# Reading a nanobody interface on HypA

The starting design was a 122-residue nanobody modelled against HypA, a hydrogenase maturation factor from an unclassified Bacteroidota bacterium. Every structure and outcome here is a computed prediction, and none was tested by experiment.

Target sequence: MHELSIVTNILDTIEENAISHNATIVHEIELEVGELAGVEFDALEFAMEHAPKSELLKNVKFNILKVKPIAKCQICQFEFETSEYASDCPKCKSFKTEIIKGNELKIKSFKMD

Starting nanobody: QVQLQESGGGLVQAGDSLRLSCTTSGSISSFYVMGWFRQAPGEEREFGASINRGGNTLYADSVKGRFTISRDNAKNTVYLQMNSLKAEDTAVYYCAASDDPFLLIGKDYDYWGQGTQVTVSS

Here is the predicted structure of the unmutated complex.
Amino acid sequence: MHELSIVTNILDTIEENAISHNATIVHEIELEVGELAGVEFDALEFAMEHAPKSELLKNVKFNILKVKPIAKCQICQFEFETSEYASDCPKCKSFKTEIIKGNELKIKSFKMD
Amino acid sequence: QVQLQESGGGLVQAGDSLRLSCTTSGSISSFYVMGWFRQAPGEEREFGASINRGGNTLYADSVKGRFTISRDNAKNTVYLQMNSLKAEDTAVYYCAASDDPFLLIGKDYDYWGQGTQVTVSS
Repeated sequence: MHELSIVTNILDTIEENAISHNATIVHEIELEVGELAGVEFDALEFAMEHAPKSELLKNVKFNILKVKPIAKCQICQFEFETSEYASDCPKCKSFKTEIIKGNELKIKSFKMD
Repeated sequence: QVQLQESGGGLVQAGDSLRLSCTTSGSISSFYVMGWFRQAPGEEREFGASINRGGNTLYADSVKGRFTISRDNAKNTVYLQMNSLKAEDTAVYYCAASDDPFLLIGKDYDYWGQGTQVTVSS
């Protein structure tokens, strides 16, 4: 995943929304970034600093909330924190588990005038 | 009712190309983002590529440089051009669309097709 492309998509999305609400400036963008979203965090921060921005977004501040992954066992339904895909269930030892949280990147909120 | 229909899947040899199509029952421009996902047997469904209304694209690292997502608003169709196919590309490929402009990476899309099988033999 190229982090500059991600940031460009975020800025485009926010700008489209801000223009539709007749905003003149965007102050803040809050992101939820899952630790399993396939995003290199330092590269994302670099891209946020250096991506081209319109006047509407020129001074925007990004706030990032890192989200820990949660898996759910398909056999016993136990939910558990994990750092990787394909984790074994700690309760029943089944490898049939699925990530249910922490694999997404979302715009949580933004502030504009 | 939103309906998405994939087509173009099949059996091909490693190194071949294949183009998938996804046709929508309504205007394609009504969605904020459309994407292609894939699911190999025994694996979780994974993101492949997406395109938003502004034409901005994202690609998973596993397909970047080999796959190209594009769209034709007049035909209400999104395409996935798959080049240099490998055995590990074997999966059911799903078209998806979302009314949520704020989900950029993830699989919680609002509308899904039934899927089309792509099998790459070596």

Numbering runs sequentially along each chain and follows no antibody scheme.

The binder's CDR2 lay along a target helix, with Asn52 and Asn56 hydrogen-bonding to the target's Asp12 and Arg53 forming a salt bridge with its Glu16. In CDR3, the binder's Phe102, Leu104 and Ile105 paired their backbones with a target strand at Leu105 and Ile107, while packing against both strand and helix. Each candidate was made from, and compared with, the best design so far, called the template.

## CDR2 and the acidic helix face

The predicted effect of N52R was favorable for binding. The binder's Asn52 had hydrogen-bonded to the target's Asn9 and Asp12, whereas arginine packed on Asn9 and hydrogen-bonded to Thr13. No salt bridge appeared, so the gain may have come from longer reach along the helix. N52R entered the template.

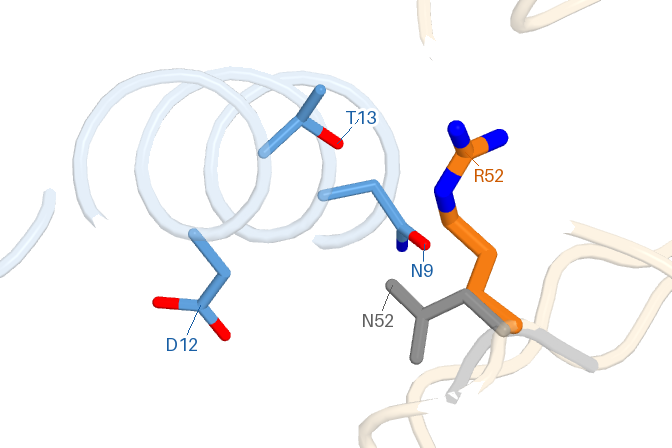
N52R beside the target's Asn9, Asp12 and Thr13, with the old side chain gray, the new one orange and target residues blue. Here and below, any dashes link polar atoms that lie close in one sampled model; the text counts only contacts that most of the models share.

Against that template, G54R+N56S was predicted to give a better binder. Gly54 had made no steady contact, but Arg54 lay against the target's Asp12 and Glu16 and formed a salt bridge with Asp12. Ser56 kept a hydrogen bond to Asp12 and added one to the target's Asn9. Elsewhere, the binder's Tyr32 met the target's Glu16. Positive charge plausibly suited this acidic patch, though the pair could not apportion credit. Both edits were carried forward.

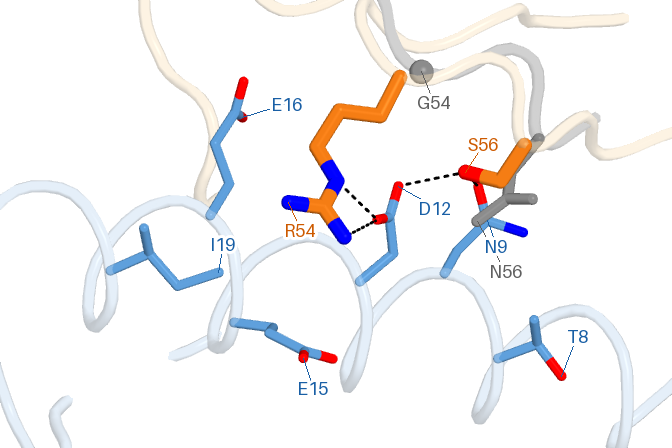
G54R+N56S with the target's Asn9, Asp12, Glu15 and Glu16.

## CDR3 beside the strand

What G106R did to modelled binding was reduce it sharply. The binder's Gly106 had only grazed the target's Glu104, and arginine found no steady partner despite that nearby acid. Glycine may have allowed a loop shape that a large side chain disturbed. The template was unchanged.

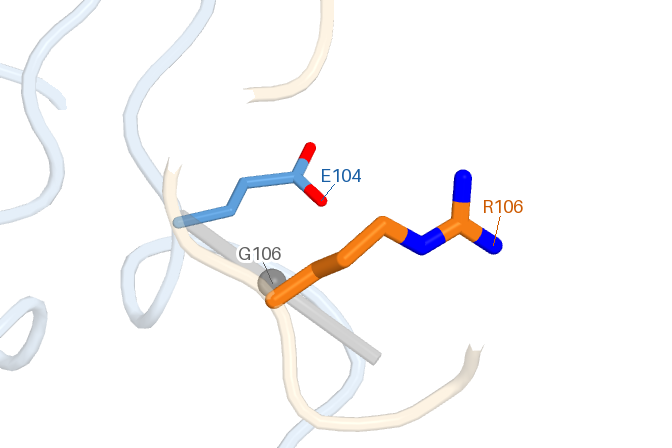
G106R near the target's Glu104.

## CDR1 and CDR2 along the helix

Carrying R54H, the binder was expected to attach less firmly. Histidine still rested on the target's Asp12 and Glu16, but the salt bridge vanished, as did several neighboring contacts. Histidine is shorter than arginine and mostly uncharged at neutral pH, which suggested that charge and reach mattered here. Arg54 stayed.

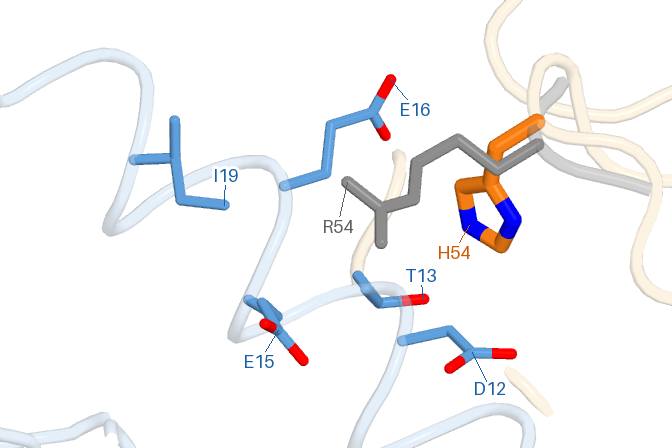
R54H with the target's Asp12, Glu15 and Glu16.

In predicted binding, T57S put the candidate on par with the template. Either residue hydrogen-bonded to the target's Asn9 through its backbone, so threonine's methyl group apparently mattered little. The edit was not adopted.

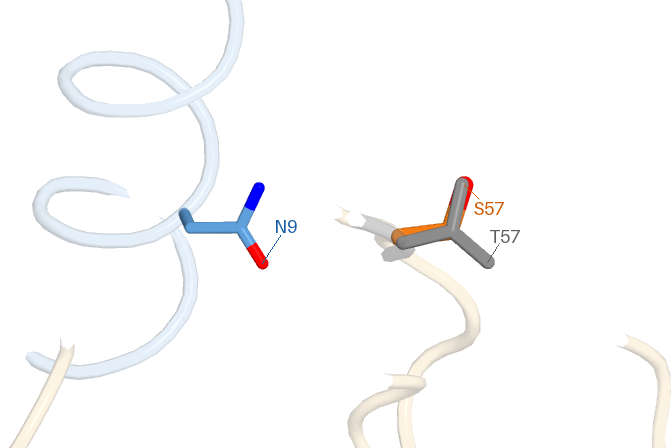
T57S beside the target's Asn9.

Y32W was likely a setback for predicted binding. Tyrosine and tryptophan both packed on the target's Glu16, so the larger ring gained no new partner. The contacts did not explain the decline, and Tyr32 was retained.

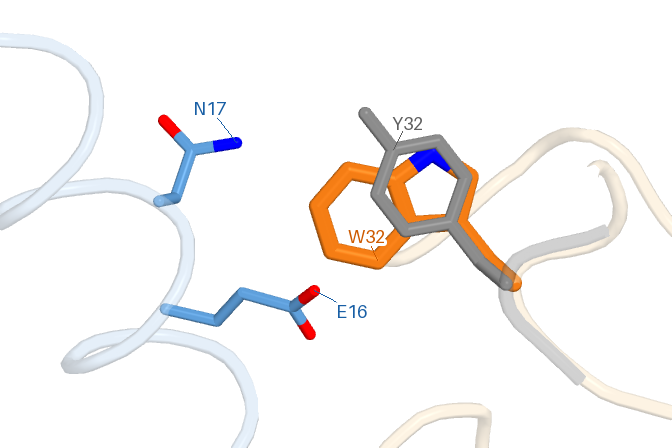
Y32W with the target's Glu16 and Asn17.

The computed effect of S56A was neutral for binding. Serine's hydrogen bonds to the target's Asn9 and Asp12 gave way to simple packing on Asp12. Those bonds seemed dispensable, perhaps because a surface hydroxyl bonds about as well to water. Ser56 remained in the template.

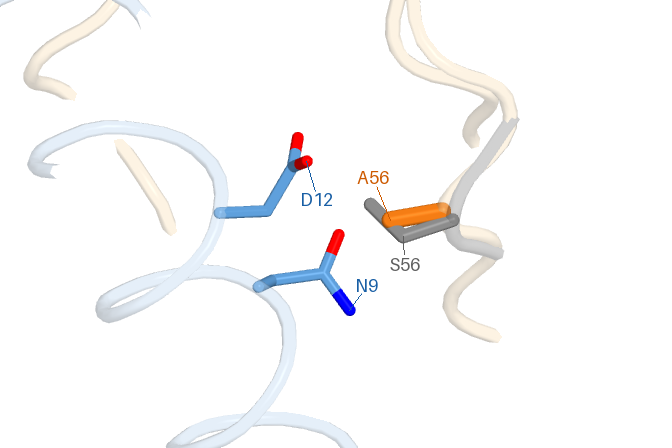
S56A beside the target's Asn9 and Asp12.

## CDR3 between helix and strand

Relative to the template, P101R+F102M was predicted to leave a poorer binder. Arg101 packed on the target's Thr13 and Asn17, where proline had only brushed Thr13. Met102 kept the backbone bond to the target's Ile107 and the packing on Ile107 and Phe110, but lost Thr13. Giving up either proline's rigidity or the aromatic ring could have been responsible. Neither edit was kept.

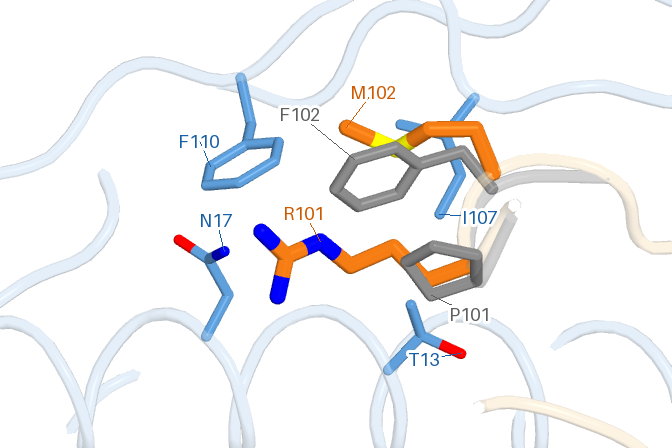
P101R+F102M with the target's Thr13, Asn17, Ile107 and Phe110.

L104I improved modelled binding. Like leucine, isoleucine packed on the target's Asn9, Ile10, Leu105 and Ile107 and paired its backbone with Leu105. The contacts changed farther away, where the binder's Arg54 added a salt bridge to the target's Glu15 and its Ser56 packed on Asn9. Isoleucine's branched side chain favors strand geometry and may have seated the loop better. L104I joined the template.

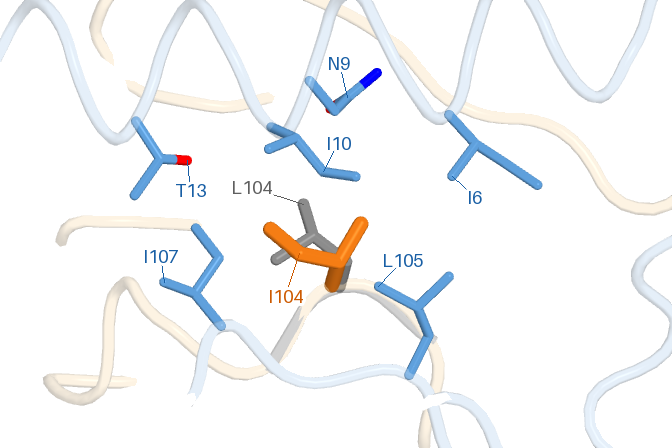
L104I among the target's Asn9, Ile10, Leu105 and Ile107.

With I104A, the binder was expected to hold on far less firmly. Alanine preserved the backbone bond and packing with the target's Leu105, but no longer reached Asn9, Ile10 or Ile107. The binder's Ser56 also lost its hydrogen bonds to the target's Asp12. Backbone pairing alone seemed insufficient without a side chain filling this largely hydrophobic space. Ile104 stayed.

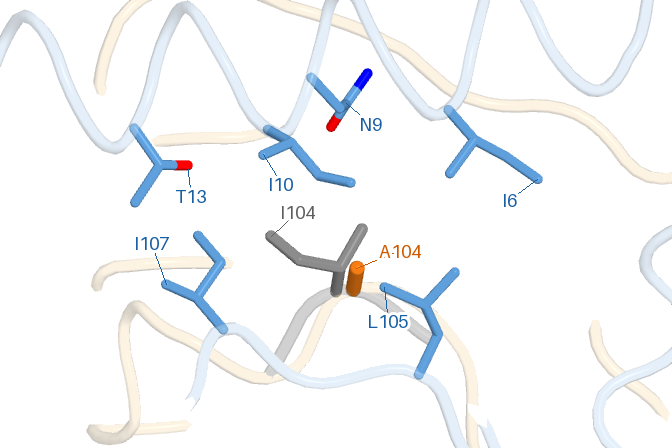
I104A among the target's Asn9, Ile10, Leu105 and Ile107.

I104Y+G106W made the candidate far inferior to the template in predicted binding. No reliable placement on the target emerged, so the new contacts could not be read. Tyrosine might have overfilled the space isoleucine occupied, or tryptophan might have distorted the loop at the former glycine. The pair was dropped.

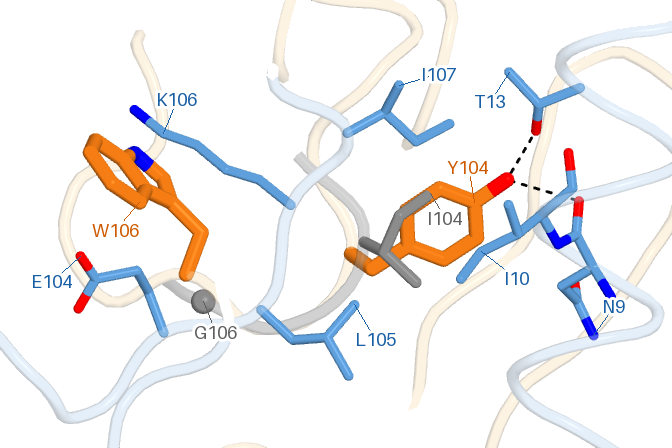
I104Y+G106W with the target's Ile10, Glu104, Leu105 and Ile107.

## CDR2 and its neighbors

R52L+L103E was likely a major setback for computed binding. Leu52 packed on the target's Asn9 and Asp12 but could not make arginine's hydrogen bond to Thr13. Glu103 kept contact with the target's Lys106 and lost its Glu104, possibly through charge repulsion. The binder's Arg54 also lost its salt bridge to the target's Glu15. Either edit could have done the damage, and neither was adopted.

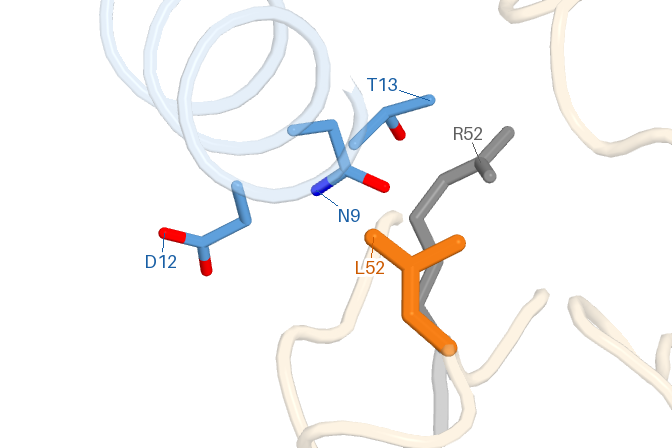
R52L with the target's Asn9, Asp12 and Thr13.

The predicted effect of R52T+S56Y was strongly unfavorable. Short Thr52 scarcely reached the target's Asn9 and Asp12, and the bond to Thr13 disappeared. Tyr56 packed on the target's Thr8 and Asp12 without serine's hydrogen bonds, and the binder's Arg54 again lost the target's Glu15. Since alanine had been tolerated at 56, tyrosine's bulk or the missing arginine seemed likelier causes than those lost serine bonds. The template stood.

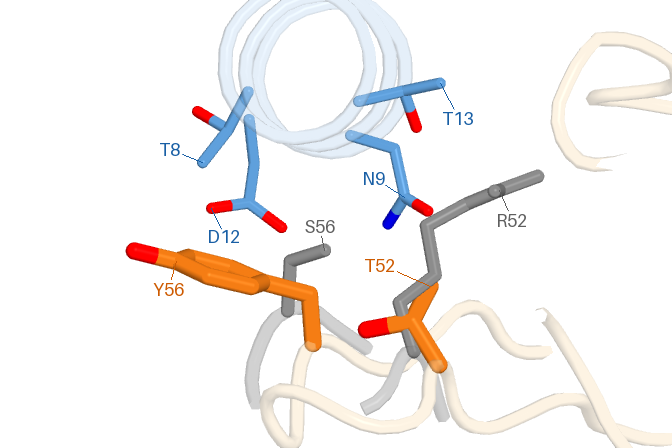
R52T+S56Y with the target's Thr8, Asn9, Asp12 and Thr13.

Retried on the template containing Ile104, T57S was predicted to leave binding essentially unchanged. The backbone hydrogen bond to the target's Asn9 persisted, again suggesting that the main chain did the work. Thr57 was retained.

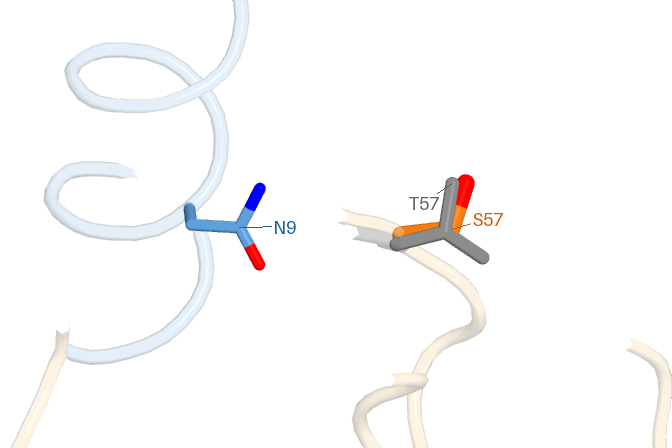
T57S next to the target's Asn9.

## The far end of the CDR3 pairing

G106R, also retried on this template, reduced modelled binding. Arginine, like glycine, only skimmed the target's Glu104 and formed no salt bridge. The binder's Leu103 lost its packing on that glutamate, and its Tyr32 left the target's Glu16. This again fitted a loop with little tolerance for bulk here, and Gly106 stayed.

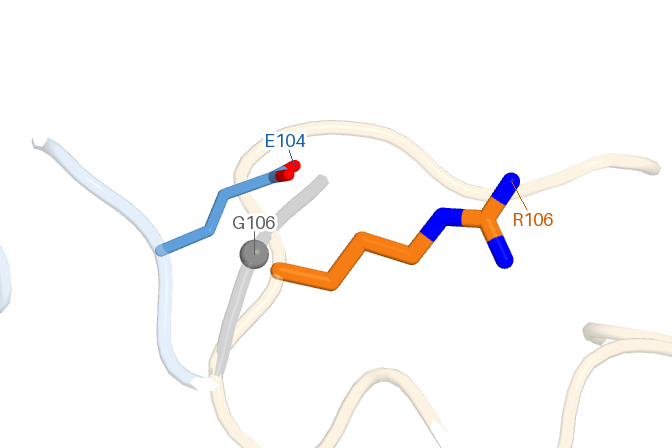
G106R beside the target's Glu104.

Bearing I105F, the binder was expected to attach less tightly. Phenylalanine kept the backbone bond to the target's Leu105, but packed on its Met1 and Ala37 instead of Ile6 and Leu105. The binder's Leu103 also lost the target's Glu104. The ring may have been too large for isoleucine's niche, and the edit was set aside.

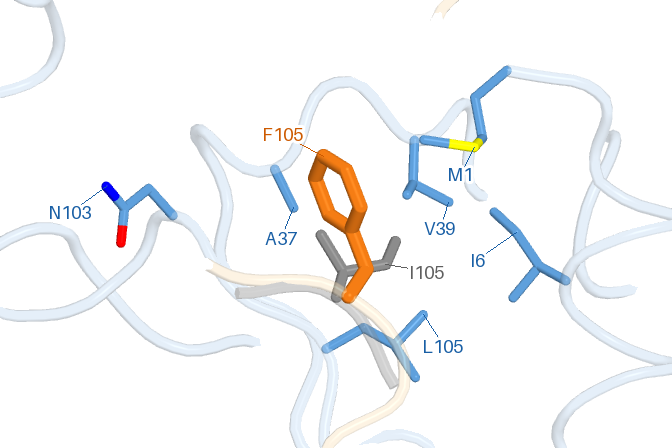
I105F with the target's Met1, Ile6, Ala37 and Leu105.

## The CDR2 turn

In predicted binding, G55F+S56D left the candidate inferior to the template. Gly55 had lightly touched the target's Asp12, while Phe55 found no steady contact. Asp56 lost serine's hydrogen bonds and placed a negative charge beside Asp12, and the binder's Arg54 lost its bridge to the target's Glu15. Repulsion was a plausible cause, as was removing a flexible glycine from the turn. Neither edit was kept.

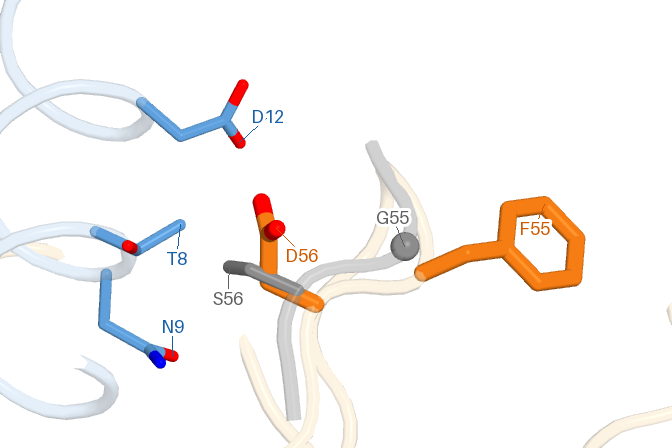
G55F+S56D with the target's Thr8, Asn9 and Asp12.

## What the target wants

The best design overall carried N52R+G54R+N56S+L104I. It was predicted to bind far better than the start, with a confidently modelled interface.

Final nanobody: QVQLQESGGGLVQAGDSLRLSCTTSGSISSFYVMGWFRQAPGEEREFGASIRRRGSTLYADSVKGRFTISRDNAKNTVYLQMNSLKAEDTAVYYCAASDDPFLIIGKDYDYWGQGTQVTVSS

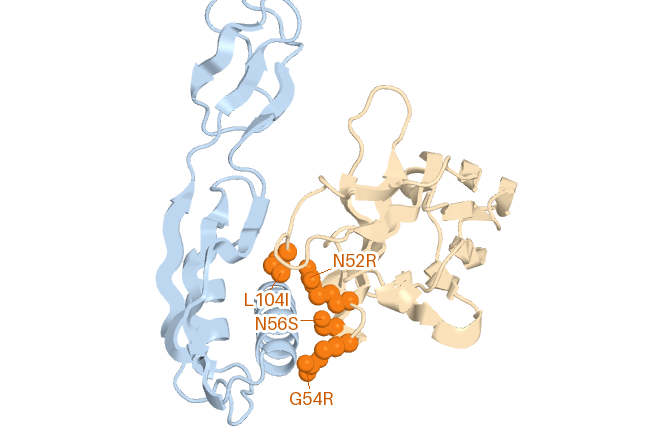
The whole final complex, with the target pale blue, the binder pale orange and side chains differing from the start shown as orange spheres.

Along the helix, the predictions favor long, basic binder side chains: Arg52 reaching the target's Asn9 and Thr13, and Arg54 bridging to its Asp12 and Glu15. The binder's Arg53, never varied, pairs with the target's Glu16, where tyrosine at binder position 32 is preferred to tryptophan. Small, uncharged serine or alanine suits binder position 56, and either threonine or serine serves at 57.

Along the strand, the predictions favor backbone pairing supported by well-fitted hydrophobic side chains. Isoleucine did best at binder position 104, against the target's Ile10, Leu105 and Ile107, and beat phenylalanine at binder position 105. The binder's Phe102 and Leu103 are worth retaining, although each was changed only alongside another edit.

The predictions argue against shrinking binder position 104, enlarging 105, replacing Gly106 with a large residue, or giving up the CDR2 arginines. With less certainty, because the evidence came from paired edits, they also discourage bulky rings at binder positions 55, 56 and 104, and acidic side chains facing the target's Asp12 or Glu104.